Client: What is the target, and where does the binder sit?

Consultant: It is a YggL family protein from an unclassified Roseateles, possibly a single domain of it. The site spans an acidic helix, glycine-rich strands and nearby loops, including the C-terminal tail.

Client: These are the sequences, each numbered sequentially rather than by an antibody scheme.

Target: MKQNPPQARQRSRRQRKKLRIGEFQELAFDVHATLKAELDDAAQERFIDELLLQLILPRGLDFGGGASGGFVAKLGRGSATEADREAVAAWFRARSEVAAVTVSPLQDAWHDGTQYVLTPQA

Starting nanobody: QVQLVESGGGPVEAGGSLRLSCAASGRYFVTATMAWFRQAPGKEREFLSVLMGLEKTLSIADSVKGRFTMSRDPAKITVYLQMNGLKPEDTAVYYCAADRRYGRPAGPRESDYDDWGQGTQVTVSS

Co-folded model of the target and the binder:
Amino acid sequence: MKQNPPQARQRSRRQRKKLRIGEFQELAFDVHATLKAELDDAAQERFIDELLLQLILPRGLDFGGGASGGFVAKLGRGSATEADREAVAAWFRARSEVAAVTVSPLQDAWHDGTQYVLTPQA
Amino acid sequence: QVQLVESGGGPVEAGGSLRLSCAASGRYFVTATMAWFRQAPGKEREFLSVLMGLEKTLSIADSVKGRFTMSRDPAKITVYLQMNGLKPEDTAVYYCAADRRYGRPAGPRESDYDDWGQGTQVTVSS
């Protein structure tokens, strides 16, 4: 019983690692917040600084976005976790500026089914 | 108010290198998604690369893979495009763009970016 299975043409381990696929998949999530009122520039800067210093960096996470939410991932290689989802939701919920917050399920950080393919540099 | 200013363009010989900079105003942009695009004469604007968050930097365009690298200085609101092995077909106006929307990082679509720089000309001579 012989055939040349399609897996014989699969990407190498080096390619899978470089592309963050297969065993190298990385998970992330979104946070969405409804603010009680529009923040001026200074208030937004303070909010983002506090978000980074109190929540994101201490947990070894990365964040892209603003006071109304954004994309949360593991800093460097690796995945965000369910505990990270809970912590982010709790931090936003506790903010006096925030009326409501939701966090998405964990999802692929790089290959989420969009119309484009992201390629990590290193 | 956001202002993006590109710099570092100019003439360069084929095979040479340039490093483009994009300086952004406002501290809340340290977490903004930032991207590089380029537009050659008579062509549509082409997506090159996107920076997500503080450290996640992506390169997606096959034509520049392995030659261009996007990076950020975490101490500044500045992103860079290091361009090596330049070719005459890399001649274009290079634009920095920013997306302050929330959720998934913006990608190759121009409409996903709210703010744009004025552009910097790169001219690669043969």
């Amino acid at each position: 019983m012989k055939q040349n299975p399609p897996q014989a043409r699969q990407r190498s381990r080096r390619q899978r690692k470089k592309l963050r696929i297969g065993e190298f998949q990385e998970l992330a999530f979104d946070v969405h917040a409804t603010l009680k009122a529009e923040l001026d520039d200074a208030a937004q800067e303070r909010f983002i600084d506090e978000l980074l210093l109190q929540l994101i960096l201490p947990r070894g996470l990365d964040f892209g976005g603003g006071a109304s939410g954004g994309f949360v991932a593991k800093l460097g290689r690796g995945s965000a976790t369910e505990a990270d989802r809970e912590a982010v939701a709790a931090w936003f919920r506790a903010r006096s500026e925030v009326a409501a917050v939701t966090v998405s399920p964990l999802q692929d950080a790089w290959h989420d089914g969009t119309q484009y393919v992201l390629t990590p540099q290193a | 108010q956001v202002q993006l200013v590109e710099s570092g363009g100019g003439p360069v010989e084929a095979g040479g290198s340039l490093r483009l900079s994009c300086a952004a105003s406002g501290r809340y942009f340290v977490t903004a998604t930032m991207a590089w695009f380029r537009q050659a004469p008579g062509k549509e604007r082409e997506f090159l690369s996107v920076l997500m968050g503080l450290e996640k930097t992506l390169s997606i365009a096959d034509s520049v893979k392995g030659r261009f690298t996007m990076s950020r200085d975490p101490a500044k609101i500045t992103v860079y495009l290091q361009m090596n092995g330049l070719k005459p077909e890399d001649t274009a106006v290079y634009y920095c763009a920013a997306d302050r929307r929330y959720g998934r990082p913006a990608g190759p679509r121009e409409s996903d970016y709210d703010d744009w720089g004025q552009g910097t000309q790169v001219t690669v001579s043969s």

Consultant: All structures and outcomes here are computed, not measured, with each effect reflecting how a predicted interface is rated.

Client: The first mutant makes T33->P in CDR1 and G103->K in CDR3. T33 has no stable contact, and G103 grazes the target's D30, G70 and F71. What happens?

Consultant: Predicted affinity is higher, so this becomes the parent. P33 rests on the target's G64, while K103 only brushes H32. The binder's Y102 also gains a hydrogen bond to the target's D30. Proline may steady the backbone, though either substitution could be responsible.

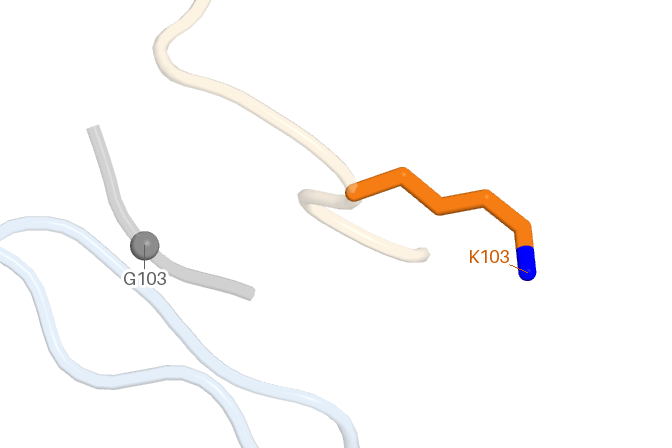
G103->K, with the old binder overlaid on the new pose and no target residue near enough to draw; close-ups show old side chains gray, new ones orange and target residues blue. These views use one predicted model apiece and draw its polar contacts as dashes; a bond that most other predictions lack is treated as absent in the text.

Client: What about G53->N and S59->G in CDR2? G53 skims the target's D62, F63 and G64, and S59 lies against L118.

Consultant: Predicted affinity is about level, and the parent stays. N53 packs against the target's F63, while G59 loosens its hold on L118. A gain and a loss may cancel, or neither may matter much.

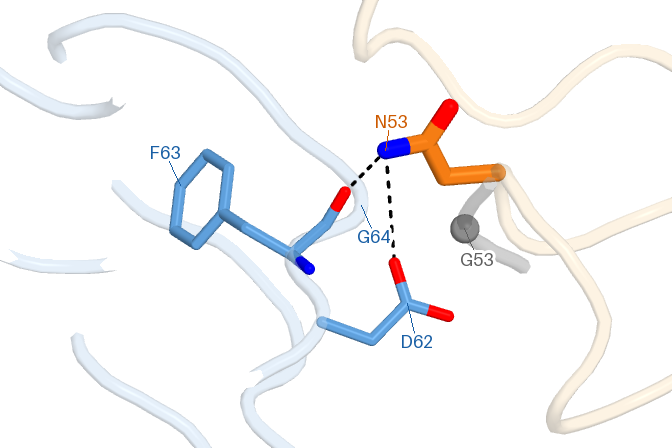
G53->N beside the target's D62, F63 and G64.

Client: And R100->N with K103->R in CDR3? R100 hydrogen-bonds to the target's Q44 and pairs backbones with G66, while K103 brushes H32.

Consultant: This is expected to leave affinity much the same, so neither is kept. N100 only grazes its former partners, and R103 brushes the target's H32 as lysine does. R100's bonds seem dispensable in this combination.

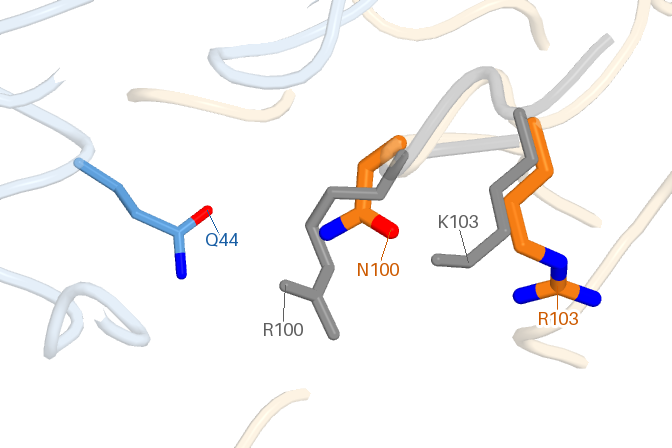
R100->N and K103->R, with the target's Q44.

Client: Suppose those positions take G53->T and R100->S, replacing the glycine near the target's D62 and the arginine bonded to Q44 and G66.

Consultant: That is predicted to diminish binding sharply. T53 hydrogen-bonds to the target's D62 and presses on F63, G64 and F71, but S100 has no lasting contact, and the binder's Y102 leaves F71. Asparagine is tolerated at each position in earlier mutants, so branched threonine may crowd the strand, or serine may support CDR3 poorly.

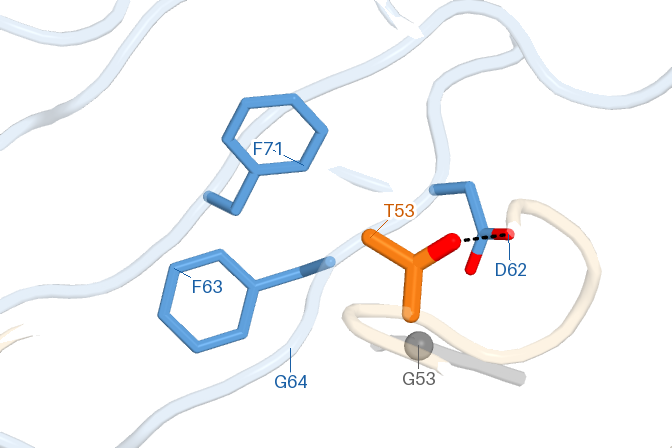
G53->T among the target's D62, F63, G64 and F71.

Client: How do R27->Y and Y28->F fare in CDR1? R27 contacts the target's E45 and forms a salt bridge with D49. Y28 hydrogen-bonds to D41 and lies along Q44 and E45.

Consultant: The mutant scores below the parent. Y27 lies on the target's D41 and Q44 without the salt bridge, and F28 hardly reaches E45. Losing a positive charge and a hydrogen bond probably suits this acidic helix poorly.

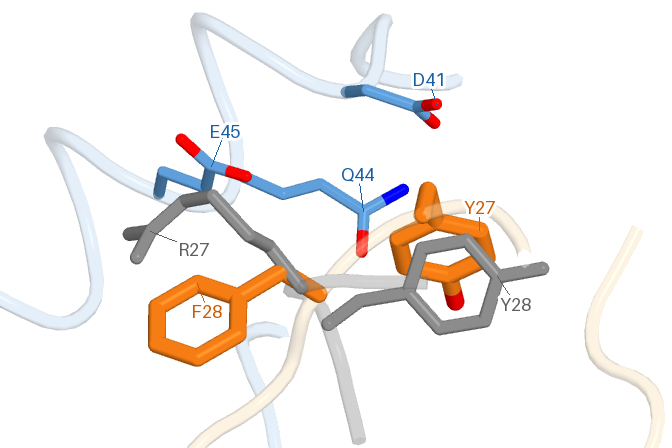
R27->Y and Y28->F by the target's D41, Q44 and E45, with the old binder overlaid on the new pose.

Client: What of K56->P and S59->P in CDR2? K56 forms a salt bridge with the target's E26, hydrogen-bonds to D62 and the backbone of K74 and G76, and rests on A73 and W110. S59 lies against L118.

Consultant: Predicted affinity is far lower. The mutant cannot be placed reliably, so its contacts are unknown. Proline lacks lysine's charge and a backbone hydrogen-bond donor, and either proline could distort CDR2.

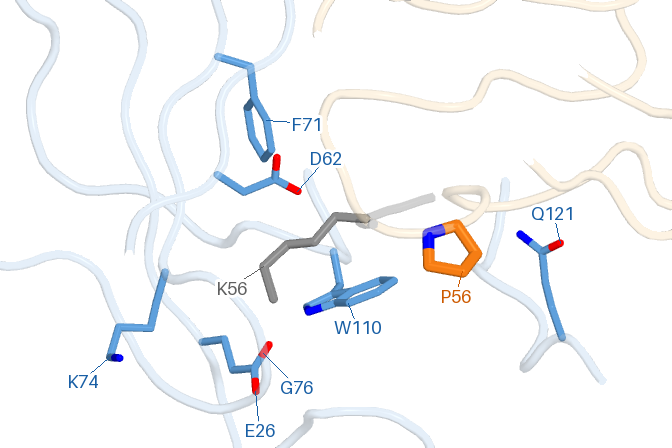
K56->P overlaid on the parent's pose, near the target's E26, D62, K74, G76 and W110.

Client: Consider G53->A with Y102->F. G53 skims the target's D62 to G64. Y102, in CDR3, hydrogen-bonds to D30 and nestles against H32, G69, G70 and F71.

Consultant: The pair is expected to reduce affinity greatly. The binder shifts: A53 pairs backbones with the target's F63, F102 moves to G65 and G66, and the binder's R27 loses its salt bridge. The missing hydroxyl may free the ring, or the added methyl may displace CDR2.

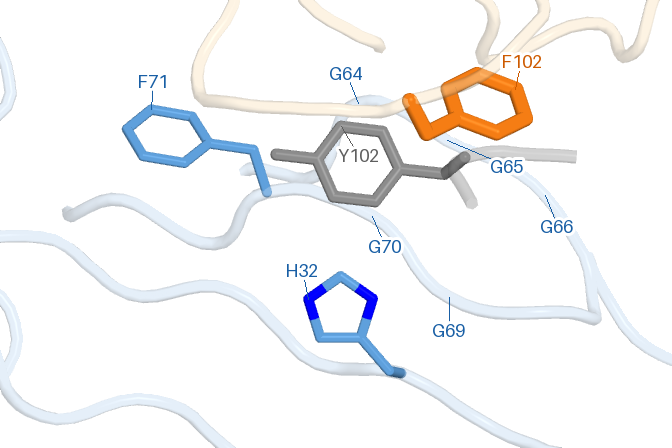
Y102->F near the target's H32, G65, G66, G70 and F71.

Client: And Y102->M with P105->V in CDR3? Y102 holds that patch around the target's D30, which P105 only grazes.

Consultant: Predicted affinity falls, and again the pose moves. M102 lies on the target's G65 and G70, while V105 brushes Q115. Methionine offers neither a flat ring nor a hydroxyl, a plausible cause, though valine may contribute.

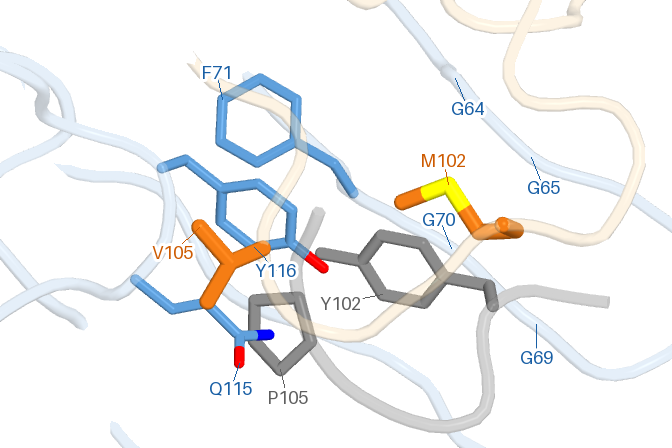
Y102->M and P105->V near the target's G65, G70, F71 and Q115.

Client: What about Y28->T in CDR1 and E55->T in CDR2? Y28 bonds to the target's D41 and lies along Q44 and E45. E55 touches L75 and bonds to D62 through its backbone.

Consultant: They are predicted to boost binding, and both enter the parent. T28 still packs on the target's Q44 and E45, so the ring appears unnecessary. T55 keeps the backbone bond and adds a side-chain bond to D62. Removing a negative charge beside that aspartate may help, although the substitutions are not tested apart.

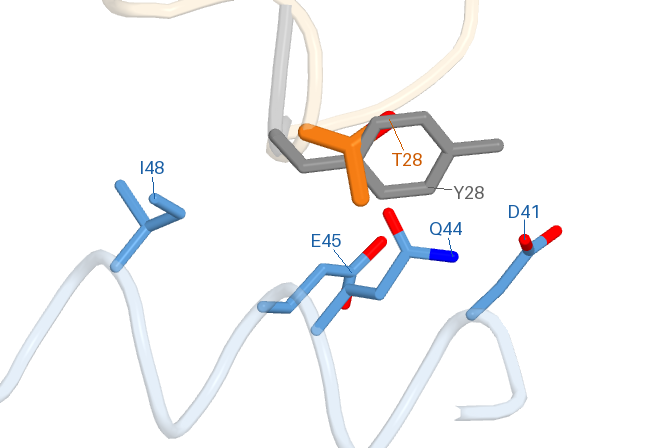
Y28->T beside the target's D41, Q44, E45 and I48.

Client: Take G53->Y with Y102->H. G53 still skims the target's D62 to G64, and Y102 covers its D30 patch, now with a backbone bond to H32.

Consultant: This scores far below the parent. In a shifted pose, Y53 spreads over the target's D62, F63 and F71 to A73, while H102 moves to G65 and G66. The bulky tyrosine may pry CDR3 away, or histidine may be too short to bond to D30.

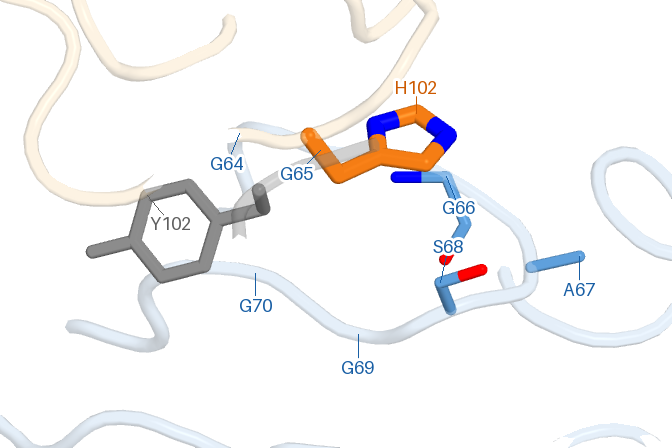
Y102->H near the target's G65, G66, G69 and G70.

Client: Then L54->Y with Y102->Q? L54, in CDR2, bonds through its backbone to the target's D62, and Y102 sits against D30 and H32.

Consultant: Expected affinity drops steeply, with another shift in pose. Y54 keeps its backbone bond, but Q102 lies on the target's G65, G69 and G70, away from D30 and H32. The binder's R101 also loses its bond to S68. Losing the tyrosine is the likelier cause.

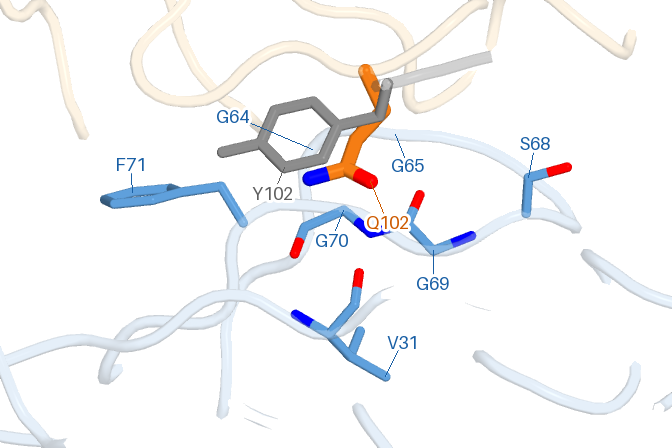
Y102->Q near the target's G65, S68, G69, G70 and F71.

Client: How about V30->L in CDR1 and P105->G in CDR3? They only graze the target's I48 and D30, respectively.

Consultant: This mutant is expected to enhance affinity and becomes the parent. L30 brushes the target's L52, and G105 makes no stable contact, which explains little. The pose adjusts, however, bringing the binder's T28 onto the target's D41, and T57 onto F71 and W110. The benefit may be indirect.

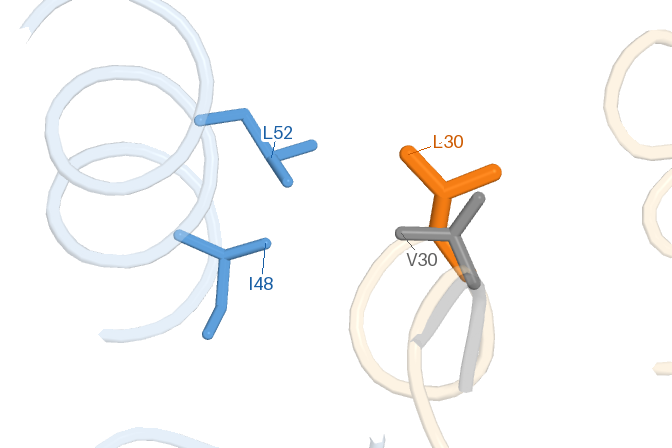
V30->L near the target's I48 and L52.

Client: And T55->S in CDR2 with R109->H in CDR3? T55 now holds the target's D62 just through its backbone, and R109 has no lasting contact.

Consultant: Predicted affinity is essentially unchanged, so the parent stands. S55 keeps that bond, and H109 likewise makes no stable contact. Either small hydroxyl side chain seems to suit position 55.

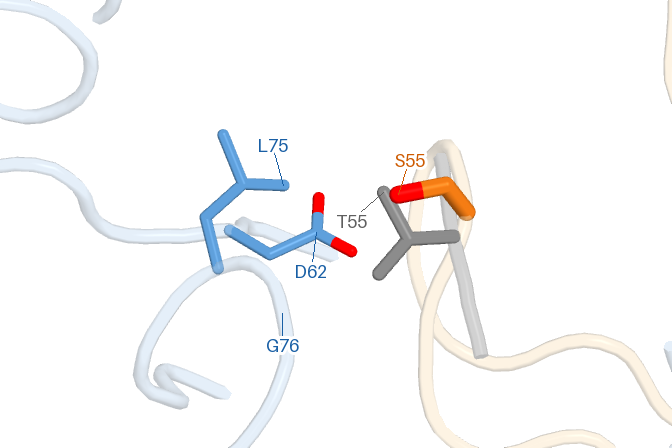
T55->S by the target's D62, L75 and G76.

Client: What do T28->R in CDR1 and P108->F in CDR3 do? T28 rests on the target's D41 and Q44, and P108 on Y116.

Consultant: They are predicted to diminish binding. R28 gains salt bridges to the target's D41 and E45, but F108 sits on T114 instead of Y116, and the binder's T57 and T69 lose W110 and Q121, respectively. Losses around the tail may outweigh the new charge pairs.

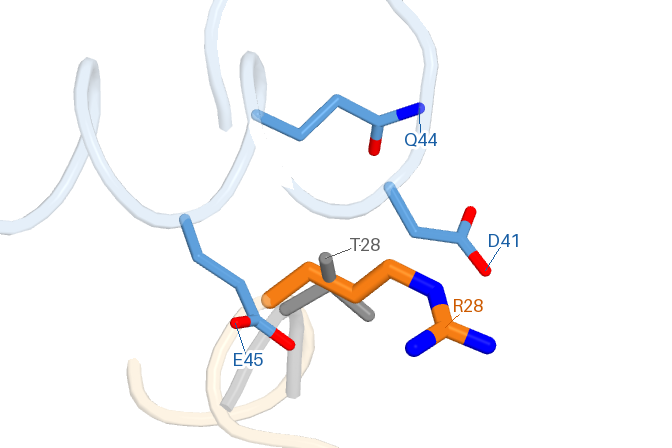
T28->R facing the target's D41, Q44 and E45.

Client: What about K56->R with P108->T? K56 pairs with the target's E26, bonds to G76's backbone and touches W110. P108 rests on Y116.

Consultant: Predicted affinity is lower. R56 keeps the salt bridge but bonds to the target's K74 backbone instead, and T108 has no stable contact. The pose shifts, and the binder's T57 leaves F71 and W110. Arginine's bulk or the lost Y116 contact could be responsible.

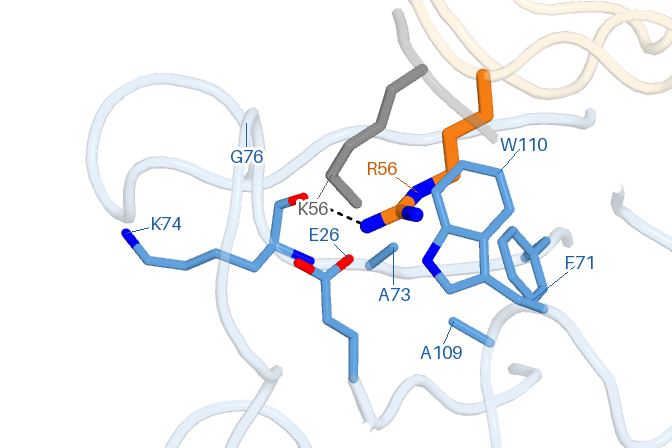
K56->R among the target's E26, F71, A73, K74 and W110.

Client: And R101->L with Y102->F in CDR3? R101 forms a salt bridge with the target's E38 and a backbone bond to S68. Y102 bonds to D30 and H32.

Consultant: The mutant scores below the parent. L101 merely brushes the target's S68. F102 stays on the tyrosine's patch this time, but without its hydrogen bonds. Packing alone seems unable to replace the polar contacts this pair gives up.

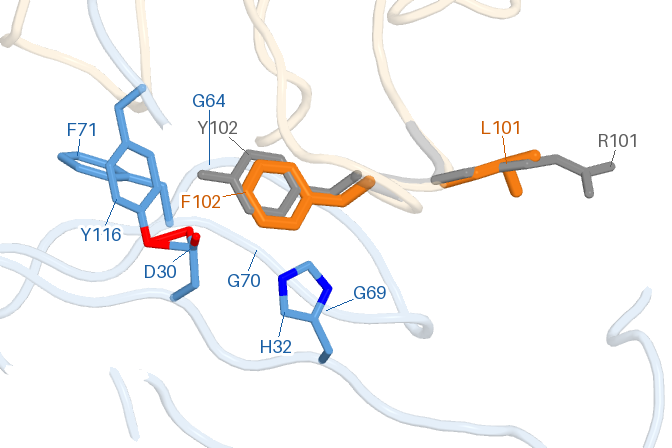
R101->L and Y102->F with the target's D30, H32, G70, F71 and Y116.

Client: How do R27->K in CDR1 and L54->K in CDR2 compare? R27 touches the target's E45 and pairs with D49. L54 bonds to D62 through its backbone.

Consultant: Predicted affinity holds roughly steady, and neither is kept. K27 preserves both contacts, and K54 keeps the backbone bond while reaching the target's L75. Charge seems to be what counts at 27, and backbone at 54.

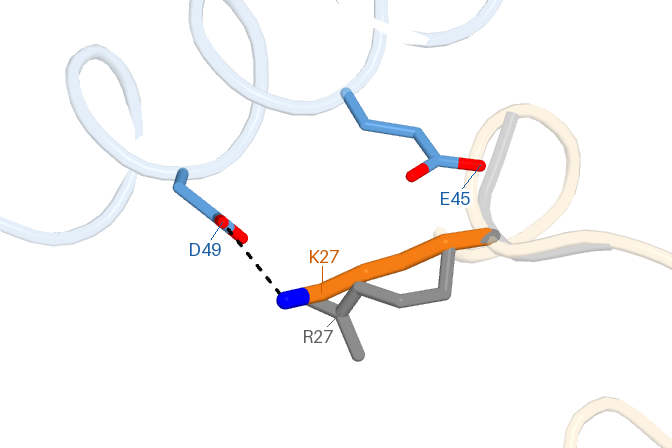
R27->K beside the target's E45 and D49.

Client: Which design is best overall?

Consultant: The parent carrying Y28->T, V30->L, T33->P, E55->T, G103->K and P105->G. Its predicted affinity is far higher than the starting nanobody's, and its interface is modelled with confidence.

Its sequence is: QVQLVESGGGPVEAGGSLRLSCAASGRTFLTAPMAWFRQAPGKEREFLSVLMGLTKTLSIADSVKGRFTMSRDPAKITVYLQMNGLKPEDTAVYYCAADRRYKRGAGPRESDYDDWGQGTQVTVSS

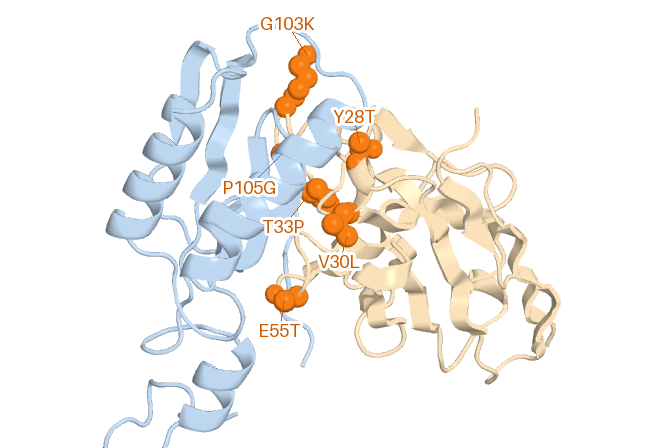
The final complex, with the target pale blue, the binder pale orange and side chains that differ from the start as orange spheres.

Client: So what does this target want from a binder?

Consultant: The predictions favor positive side chains facing its acidic residues: arginine or lysine at binder position 27 for D49, lysine at 56 for E26, and arginine at 101 for E38. They favor tyrosine at 102, lying over the target's G69 to F71 with its hydroxyl on D30. Threonine suits 28, threonine or serine suits 55, and proline suits 33 and 108, against the target's G64 and Y116. The binder's T31 and R100 pair backbones with the target's G65 and G66, while T57 rests on F71 and W110.

They disfavor replacing Y102 or P108, placing prolines at 56 and 59, and putting alanine, threonine or tyrosine at 53, where glycine or asparagine is accommodated. Every substitution comes paired with another, so these preferences remain inferences, and extra contacts at one position do not guarantee higher predicted affinity.